# A helical minibinder against an Aspergillus BTB domain-containing protein

## The starting design

The target was a BTB domain-containing protein from Aspergillus, or possibly one domain of it, and the binder was a 94-residue minibinder.

Target sequence: MLDYLYRGDYDEHELATEAQRYQDQGPALPKYANAMMHVTANKYAIRGLKDLTEKRLVSNLIHEWNDTNFIQLIQYVYGPRTPANSTLQTIVAQFAARHVSTLREFQSFHEVLKRFPDFMYVFSSEMMERVIQLEKEAL

Starting binder sequence: QRRRHRDRDRDSRGDRRRRRRRKLARLRRYIRFLRYIEEFYEFLAFHLLAEYRSGDDDPVLDEVLKIVLEQLREIEERIKRLERIAARIQRELQ

Modelled complex:
Amino acid sequence: MLDYLYRGDYDEHELATEAQRYQDQGPALPKYANAMMHVTANKYAIRGLKDLTEKRLVSNLIHEWNDTNFIQLIQYVYGPRTPANSTLQTIVAQFAARHVSTLREFQSFHEVLKRFPDFMYVFSSEMMERVIQLEKEAL
Amino acid sequence: QRRRHRDRDRDSRGDRRRRRRRKLARLRRYIRFLRYIEEFYEFLAFHLLAEYRSGDDDPVLDEVLKIVLEQLREIEERIKRLERIAARIQRELQ
């Protein structure tokens, strides 16, 4: 966050490296860096940083997709550190809906659906939105 | 003059049939997608119901089960509607 306040930007790799020193163990910290910074930006109401983190998270999910890492990201985004109704929750549910064909093969995905009713609700809404959009194109 | 008129009418009729065939193909792909989603939710519902009936339910499972059953109902309604539309288009092509 301090880098953003002074430079208008941040380095995902430097943030992940620094966080790894103190937070041990989380799954690959670069995949969480944008989500963690979004939570911080939302907490301090820094709209520019919030927008930057959203764009970077989306780009990372598009270009570096990994089902197992993504399932762990769901647990962070719907966990206690992330505010309810955050844009992160919508973004994650949208990507889950797009990747359901491979995600459904993982037992950990089924466990996340059972453990997080808010995720199940938003995910199901996004699945239905895709259906409605495809129906409009077909009709 | 007469020949040109007939050729335009035939081309227009042929174009309408091709559009209907493409629409029917798109619609059938969407129905297969809906049945895939339905199967996924049916799998979830089956396992949630088994856990619920075992008597060690926690309220989270009940909430999730309600969501799954509502989605199944909505998906089934959409499939029925889309199948009626596909059947109408199929009859128009005959």
């Amino acid at each position: 966050m301090l880098d953003y306040l002074y430079r208008g930007d941040y380095d995902e790799h430097e943030l992940a490296t620094e966080a790894q020193r103190y937070q041990d163990q989380g799954p690959a910290l670069p995949k969480y860096a944008n989500a963690m910074m979004h939570v911080t930006a939302n907490k301090y109401a820094i709209r520019g940083l919030k927008d930057l983190t959203e764009k970077r998270l989306v780009s990372n999910l598009i270009h570096e997709w990994n089902d197992t890492n993504f399932i762990q990201l769901i647990q962070y985004v719907y966990g206690p550190r992330t505010p309810a109704n955050s844009t992160l929750q919508t973004i994650v549910a949208q990507f889950a809906a797009r990747h359901v064909s491979t995600l459904r093969e993982f037992q950990s995905f089924h466990e996340v659906l059972k453990r997080f009713p808010d995720f199940m609700y938003v995910f199901s809404s996004e699945m239905m939105e895709r259906v409605i959009q495809l129906e409009k194109e077909a009709l | 003059q007469r020949r040109r008129h007939r050729d335009r009418d035939r081309d227009s009729r042929g174009d309408r049939r091709r559009r209907r065939r493409r629409k029917l193909a798109r619609l059938r792909r969407y129905i297969r997608f809906l049945r895939y989603i339905e199967e996924f939710y049916e799998f979830l519902a089956f396992h949630l119901l088994a856990e619920y009936r075992s008597g060690d339910d926690d309220p989270v499972l009940d909430e999730v089960l309600k969501i799954v059953l509502e989605q199944l109902r909505e998906i089934e309604e959409r499939i029925k509607r889309l199948e009626r539309i596909a059947a109408r288009i199929q009859r128009e092509l005959q």

All structures and outcomes here were computed by prediction and comparison, and none was measured. Below, residues numbered 100 or higher belong to the target, and lower numbers to the binder.

The binder laid two helices along the target's helical C-terminal region. On helix 1, Y30, F33, L34, I37 and F40 covered a largely hydrophobic strip running from target A138 and L134 through V131 and M127 to F123 and L113. On helix 2, V60, V64, I67 and V68 lay against target P117, M120 and Y121, while R78 and R81 formed salt bridges with target E135. Each variant was made from, and compared with, the best design so far, called the template.

## The target's C-terminal end

The first variant combined R26F, L44I and I75L. R26 had hydrogen-bonded to the backbone of target E137 and A138, while L44 had grazed H110, L113 and M120, and I75 had grazed M128. The modelled interface deteriorated, and no reliable pose emerged. Phenylalanine cannot make arginine's hydrogen bonds, but either change in branching could also have been responsible.

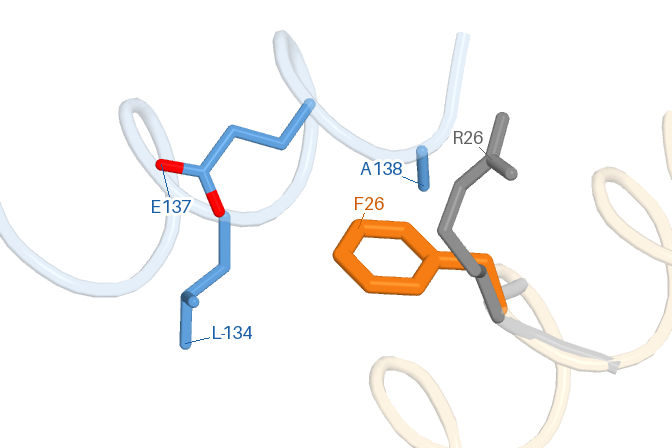
R26F near target L134, E137 and A138, overlaid on the template's pose, with the old side chain gray, the new one orange and target residues blue. The close-ups each come from a single predicted structure, whose polar contacts are dashed; the text counts only contacts that most of the models share.

K23Y, Y30K and F33M came next. K23 had rested on target L139, Y30 on L134, E135 and A138, and F33 on L134. This variant was expected to be a weaker binder and could not be placed with confidence. Removing both aromatic rings from L134 may have hurt, though no substitution was isolated.

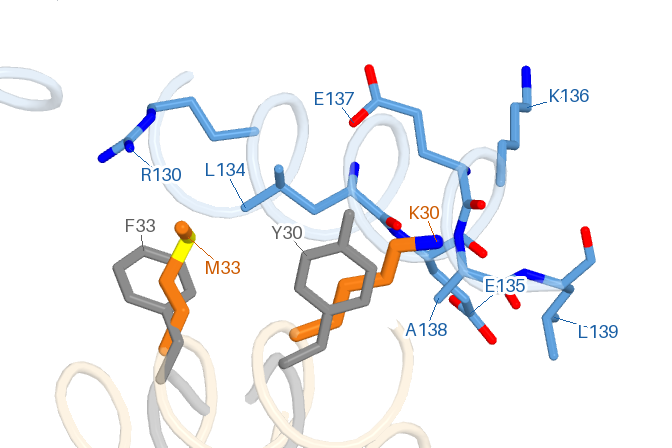
Y30K and F33M, overlaid on the template's pose, beside target R130 and L134 through L139.

L82R replaced a helix 2 leucine that lay against target E135. The modelled interface deteriorated, leaving the pose uncertain. Arginine might seem a natural partner for glutamate, but R78 and R81 already engaged E135, so another positive charge may have crowded them while giving up leucine's packing.

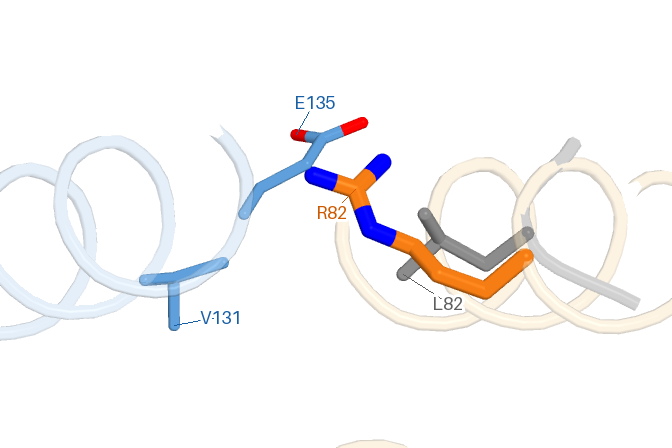
L82R, overlaid on the template's pose, with target V131 and E135.

## Around target H110, S124 and M127

F43Y added a hydroxyl to the ring that sat against target H110. The modelled interface improved, and this variant became the template. Y43 kept the same packing, so the contacts did not explain the gain, although tyrosine plausibly suited a polar neighbour such as histidine.

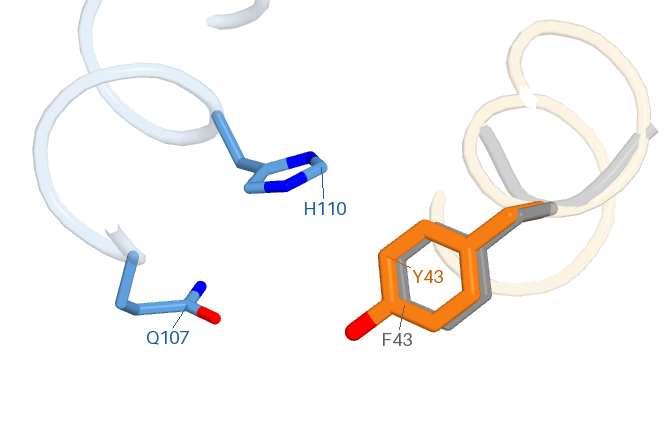
F43Y beside target Q107 and H110.

In Q71E, the glutamine lying against target S124 became an acid. The variant was expected to be a much weaker binder, and it had no dependable pose. Since the two side chains are nearly the same shape, the likely cost was a negative charge partly buried without a positive partner.

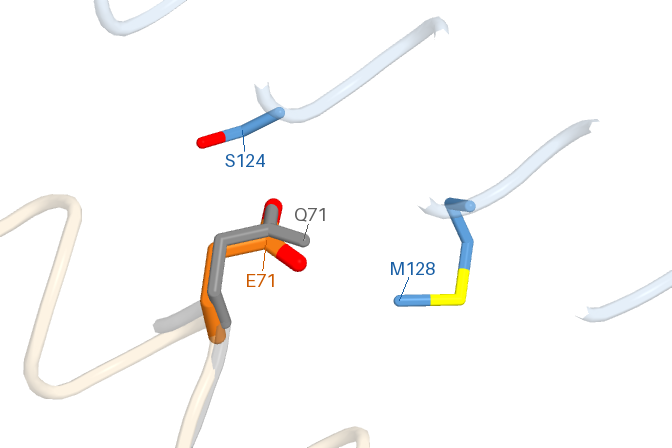
Q71E, overlaid on the template's pose, near target S124 and M128.

R26D, E51D and V68A were introduced together. R26 had bonded to the backbone of target E137 and A138, E51 had formed a salt bridge with K114, and V68 had touched M120. The modelled interface deteriorated sharply, with no trustworthy placement. Each side chain became shorter, and D26 also brought an acid near E137, so several explanations were possible.

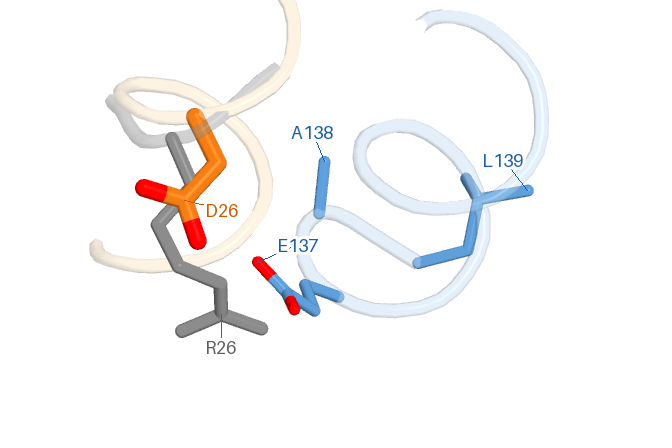
R26D, overlaid on the template's pose, with target E137, A138 and L139.

I37T changed the isoleucine packed against target M127. A far weaker binder was expected, and the prediction settled on no clear pose. Threonine keeps the branched shape but is smaller and polar, which probably suited the middle of the hydrophobic strip poorly.

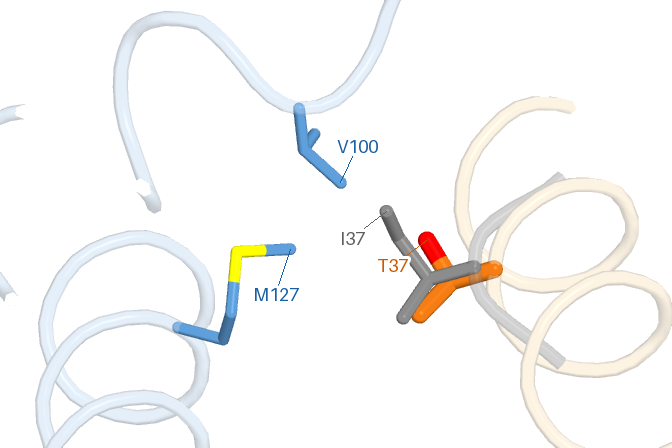
I37T, overlaid on the template's pose, with target V100 and M127.

## The helix 2 face and its neighbours

R78 had both lain along target M128 and formed a salt bridge with E135. With R78F, the modelled interface deteriorated greatly and the pose became unreliable. A ring could in principle pack against methionine, but it cannot pair with glutamate, suggesting that the charge mattered.

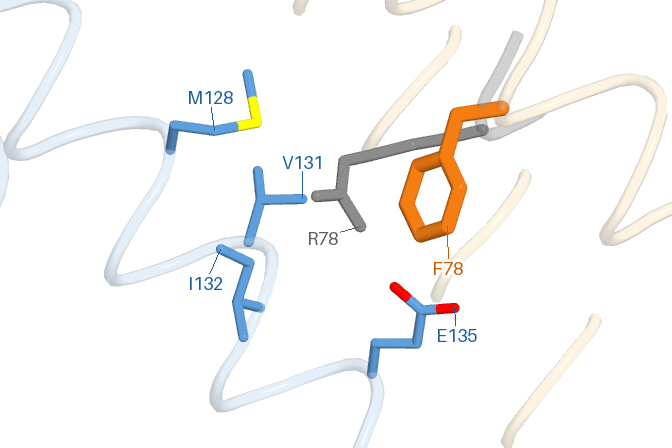
R78F, overlaid on the template's pose, among target M128, V131, I132 and E135.

V60T, E74H and I85G spanned helix 2. V60 had contacted target R115 and P117, E74 had touched M128, and I85 had just reached L139. The variant was expected to bind far more weakly and lacked a credible pose. Added polarity beside P117 or a helix-loosening glycine might have contributed, but their effects could not be separated from that of E74H.

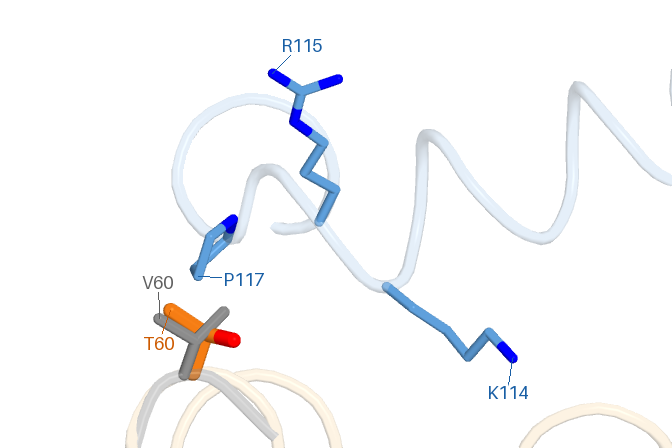
V60T near target K114, R115 and P117.

Another variant brought together Y36M, Q71N and I75V. Y36 had lain on target S101 and R104, Q71 on S124, and I75 had only brushed M128. The modelled interface improved, and all three substitutions entered the template.

M36 packed against R104, N71 hydrogen-bonded to the S124 backbone, and both N71 and V75 contacted M128. Nearby, F40 reached M127, and Y41 moved its hydrogen bond from the S124 side chain to the backbone, although Y30 lost packing on V131 and L44 on H110. Smaller side chains may have let the helices settle closer, but the credit belonged to the set. Unlike the earlier glutamate, N71 remained neutral and able to donate a hydrogen bond.

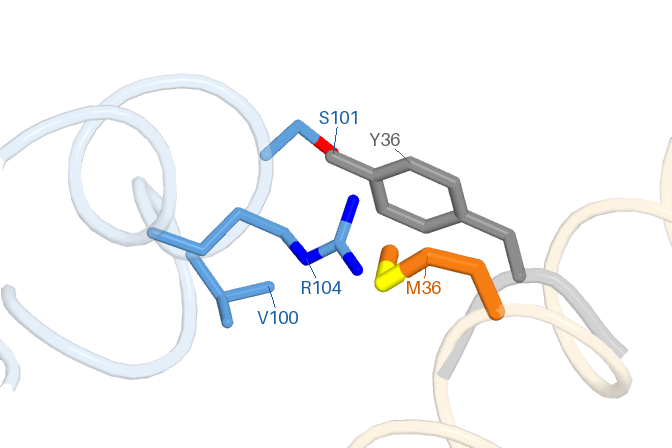
Y36M with target V100, S101 and R104.

I67D put aspartate where isoleucine had packed against target Y121. The modelled interface deteriorated severely, and no convincing pose remained. A short, charged side chain was probably a poor cover for an aromatic ring, and aspartate also favors helices less.

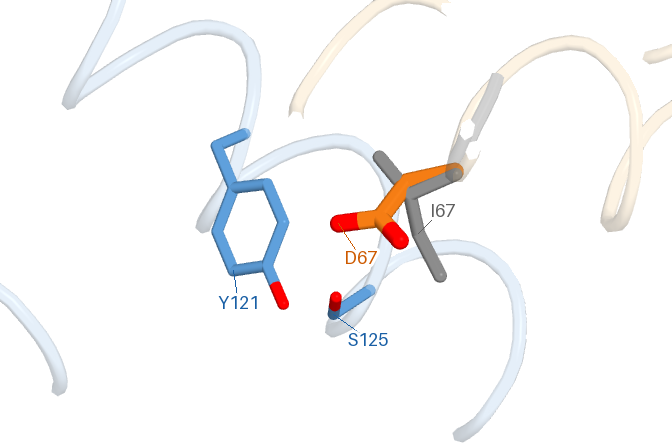
I67D, overlaid on the template's pose, beside target Y121 and S125.

Y30F, V64I and R78A followed. Y30 had hydrogen-bonded to the backbone of target V131 and E135 and packed on L134, E135 and A138. V64 had sat among P117, M120 and Y121, and R78 had paired with E135. This combination was expected to be a much weaker binder, and its placement was uncertain. Losing the salt bridge was a plausible cause, given R78F, though the other substitutions remained possible contributors.

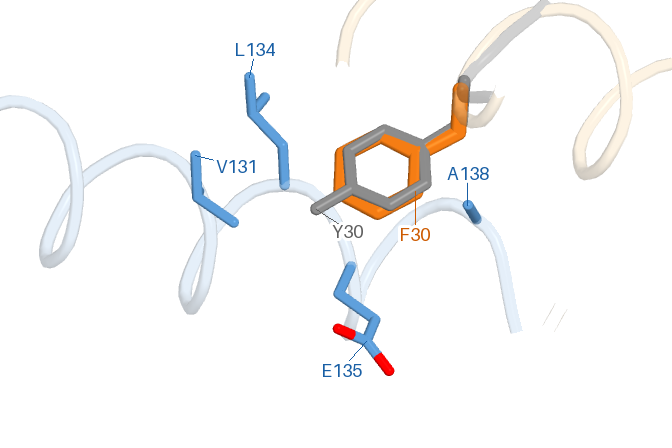
Y30F, overlaid on the template's pose, with target V131, L134, E135 and A138.

## The middle of helix 1

The next variant carried F40L, Y43F and R78Q. F40 had nestled among target V100, F109, L113, F123 and M127. Y43 had by now formed hydrogen bonds with H110 and K114, and R78 still paired with E135. The modelled interface deteriorated heavily, leaving no reliable pose. The variant shrank a central hydrophobic side chain, reversed an earlier gain and removed the charge at position 78, any of which might have been costly.

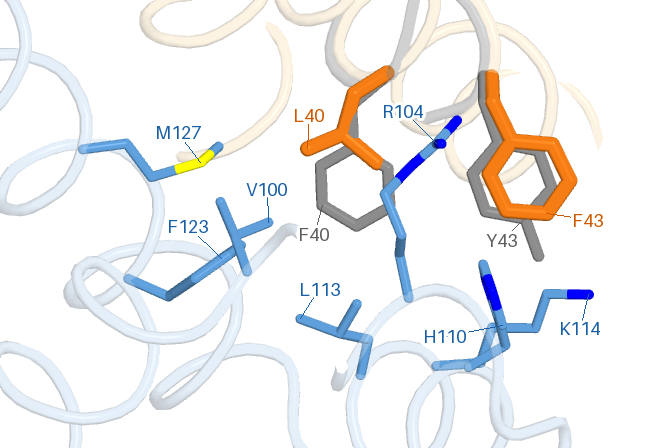
F40L and Y43F, overlaid on the template's pose, with target V100, R104, H110, L113, K114, F123 and M127.

L34V shortened the side chain resting on target V131. The modelled interface was essentially unchanged, and the template kept leucine. V34 only grazed V131, while F33 gained contact with R130, L44 regained H110, F40 lost M127, and Y41 returned its hydrogen bond to the S124 side chain. These shifts may have offset one another.

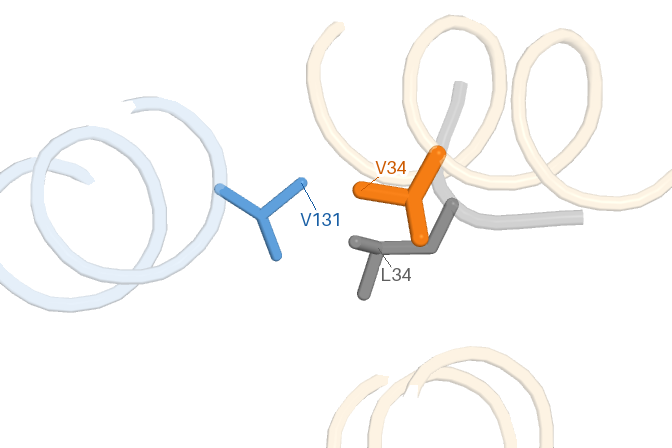
L34V beside target V131.

L44, which packed against target M120, was trimmed in L44A. The result was expected to be a far weaker binder. A44 made no consistent contact with the target. L48 also lost M120, V64 lost Y121, and Y43 lost its hydrogen bond to K114, while E39 gained a salt bridge with R104. Leucine apparently supported the packing around it as well as making its own contact.

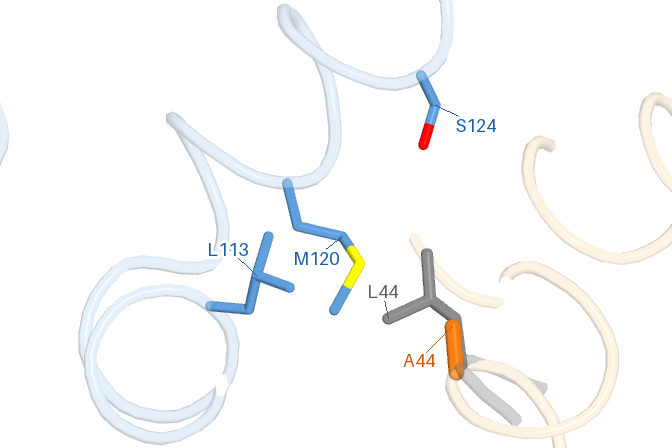
L44A with target L113, M120 and S124.

F33Y placed a hydroxyl on the ring covering target L134. A stronger binder was expected, so the substitution was carried forward. Y33 retained the L134 contact, and M36 gained packing on V100. No new hydrogen bond accounted for the gain, though the hydroxyl may have suited a partly exposed position.

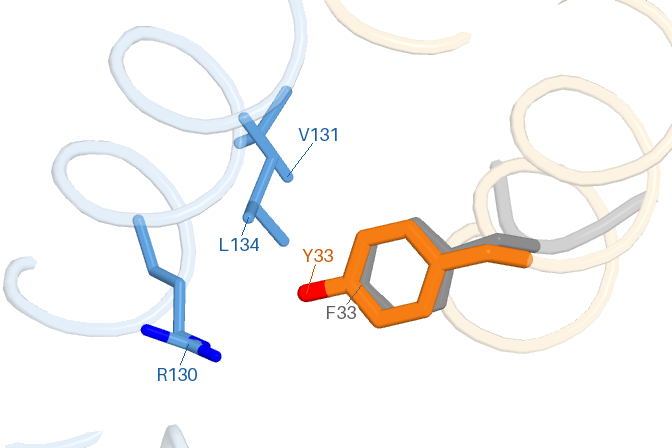
F33Y near target R130, V131 and L134.

## Around target A138 and S124

Y30F was tried again, this time with L49P and V68N. Y30 had hydrogen-bonded to the target V131 backbone and packed on L134, E135 and A138. L49 had no steady target contact, and V68 only skimmed S124. The modelled interface improved, making this the new template.

F30 kept the earlier packing and added V131, N68 hydrogen-bonded to S124, and P49 stayed off the target. L48 and E51 engaged K114, with E51 forming a salt bridge, while H47 lost K114, and L61 and V64 lost P117. Proline may have reshaped that end of helix 1, but no substitution could be credited alone. The result did show that the hydroxyl at position 30 was dispensable in this setting.

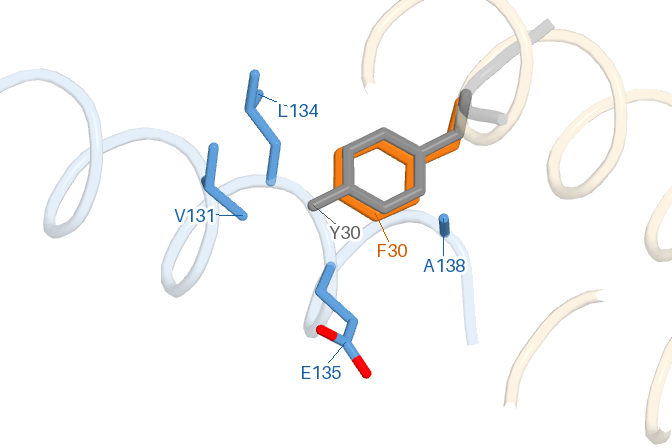
Y30F against target V131, L134, E135 and A138.

R26N replaced an arginine that now made only glancing contact with target E137, A138 and L139. Expected binding stayed about the same, and the template was retained. N26 just reached A138, while K23 lost L139 and E51 lost its packing on K114. Position 26 seemed to contribute little in this template.

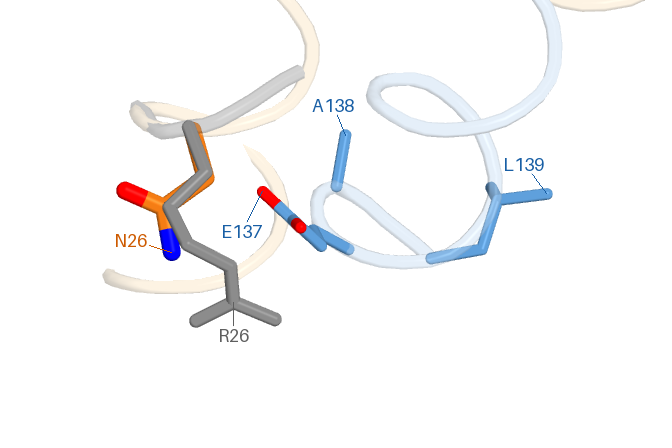
R26N near target E137, A138 and L139.

## The assembled interface

The best design carried Y30F, F33Y, Y36M, F43Y, L49P, V68N, Q71N and I75V. Its modelled interface was confidently placed, and it was expected to be a much stronger binder than the starting design.

Final binder sequence: QRRRHRDRDRDSRGDRRRRRRRKLARLRRFIRYLRMIEEFYEYLAFHLPAEYRSGDDDPVLDEVLKINLENLREVEERIKRLERIAARIQRELQ

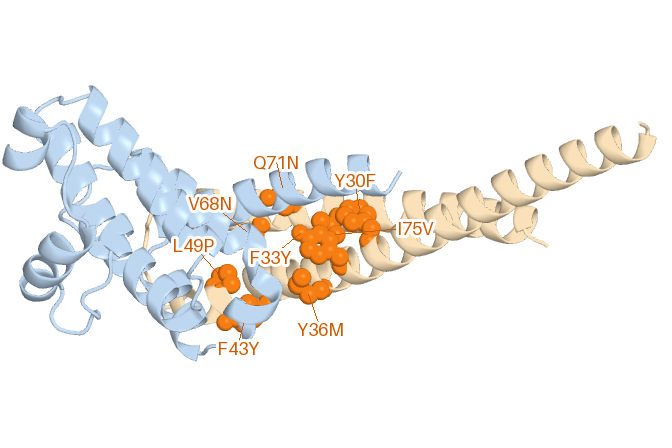
The final complex, with the target pale blue, the binder pale orange and side chains that differ from the start as orange spheres.

## What this target wants

The predictions favored substantial hydrophobic side chains along the centre of the interface: binder I37 by target M127 and V131, L44 on M120, and I67 on Y121. Single substitutions to smaller or polar residues at these positions were very costly. F40 filled the pocket around target L113 and F123, though it was never changed alone. The favored designs also kept aromatic rings at binder positions 30 and 33 over target L134, with tyrosine preferred to phenylalanine at 33 and, beside target H110, at 43.

Around target S124, the predictions favored neutral hydrogen-bonding side chains, namely binder Y41, N68 and N71, although both asparagines arrived alongside other substitutions. Target E135 was best served by keeping R78, since every variant without it deteriorated greatly. Valine at 34 and asparagine at 26 were tolerated. The changes to avoid, by these predictions, were acids at 67 or 71, threonine at 37, alanine at 44, loss of the charge at 78, and an extra arginine at 82.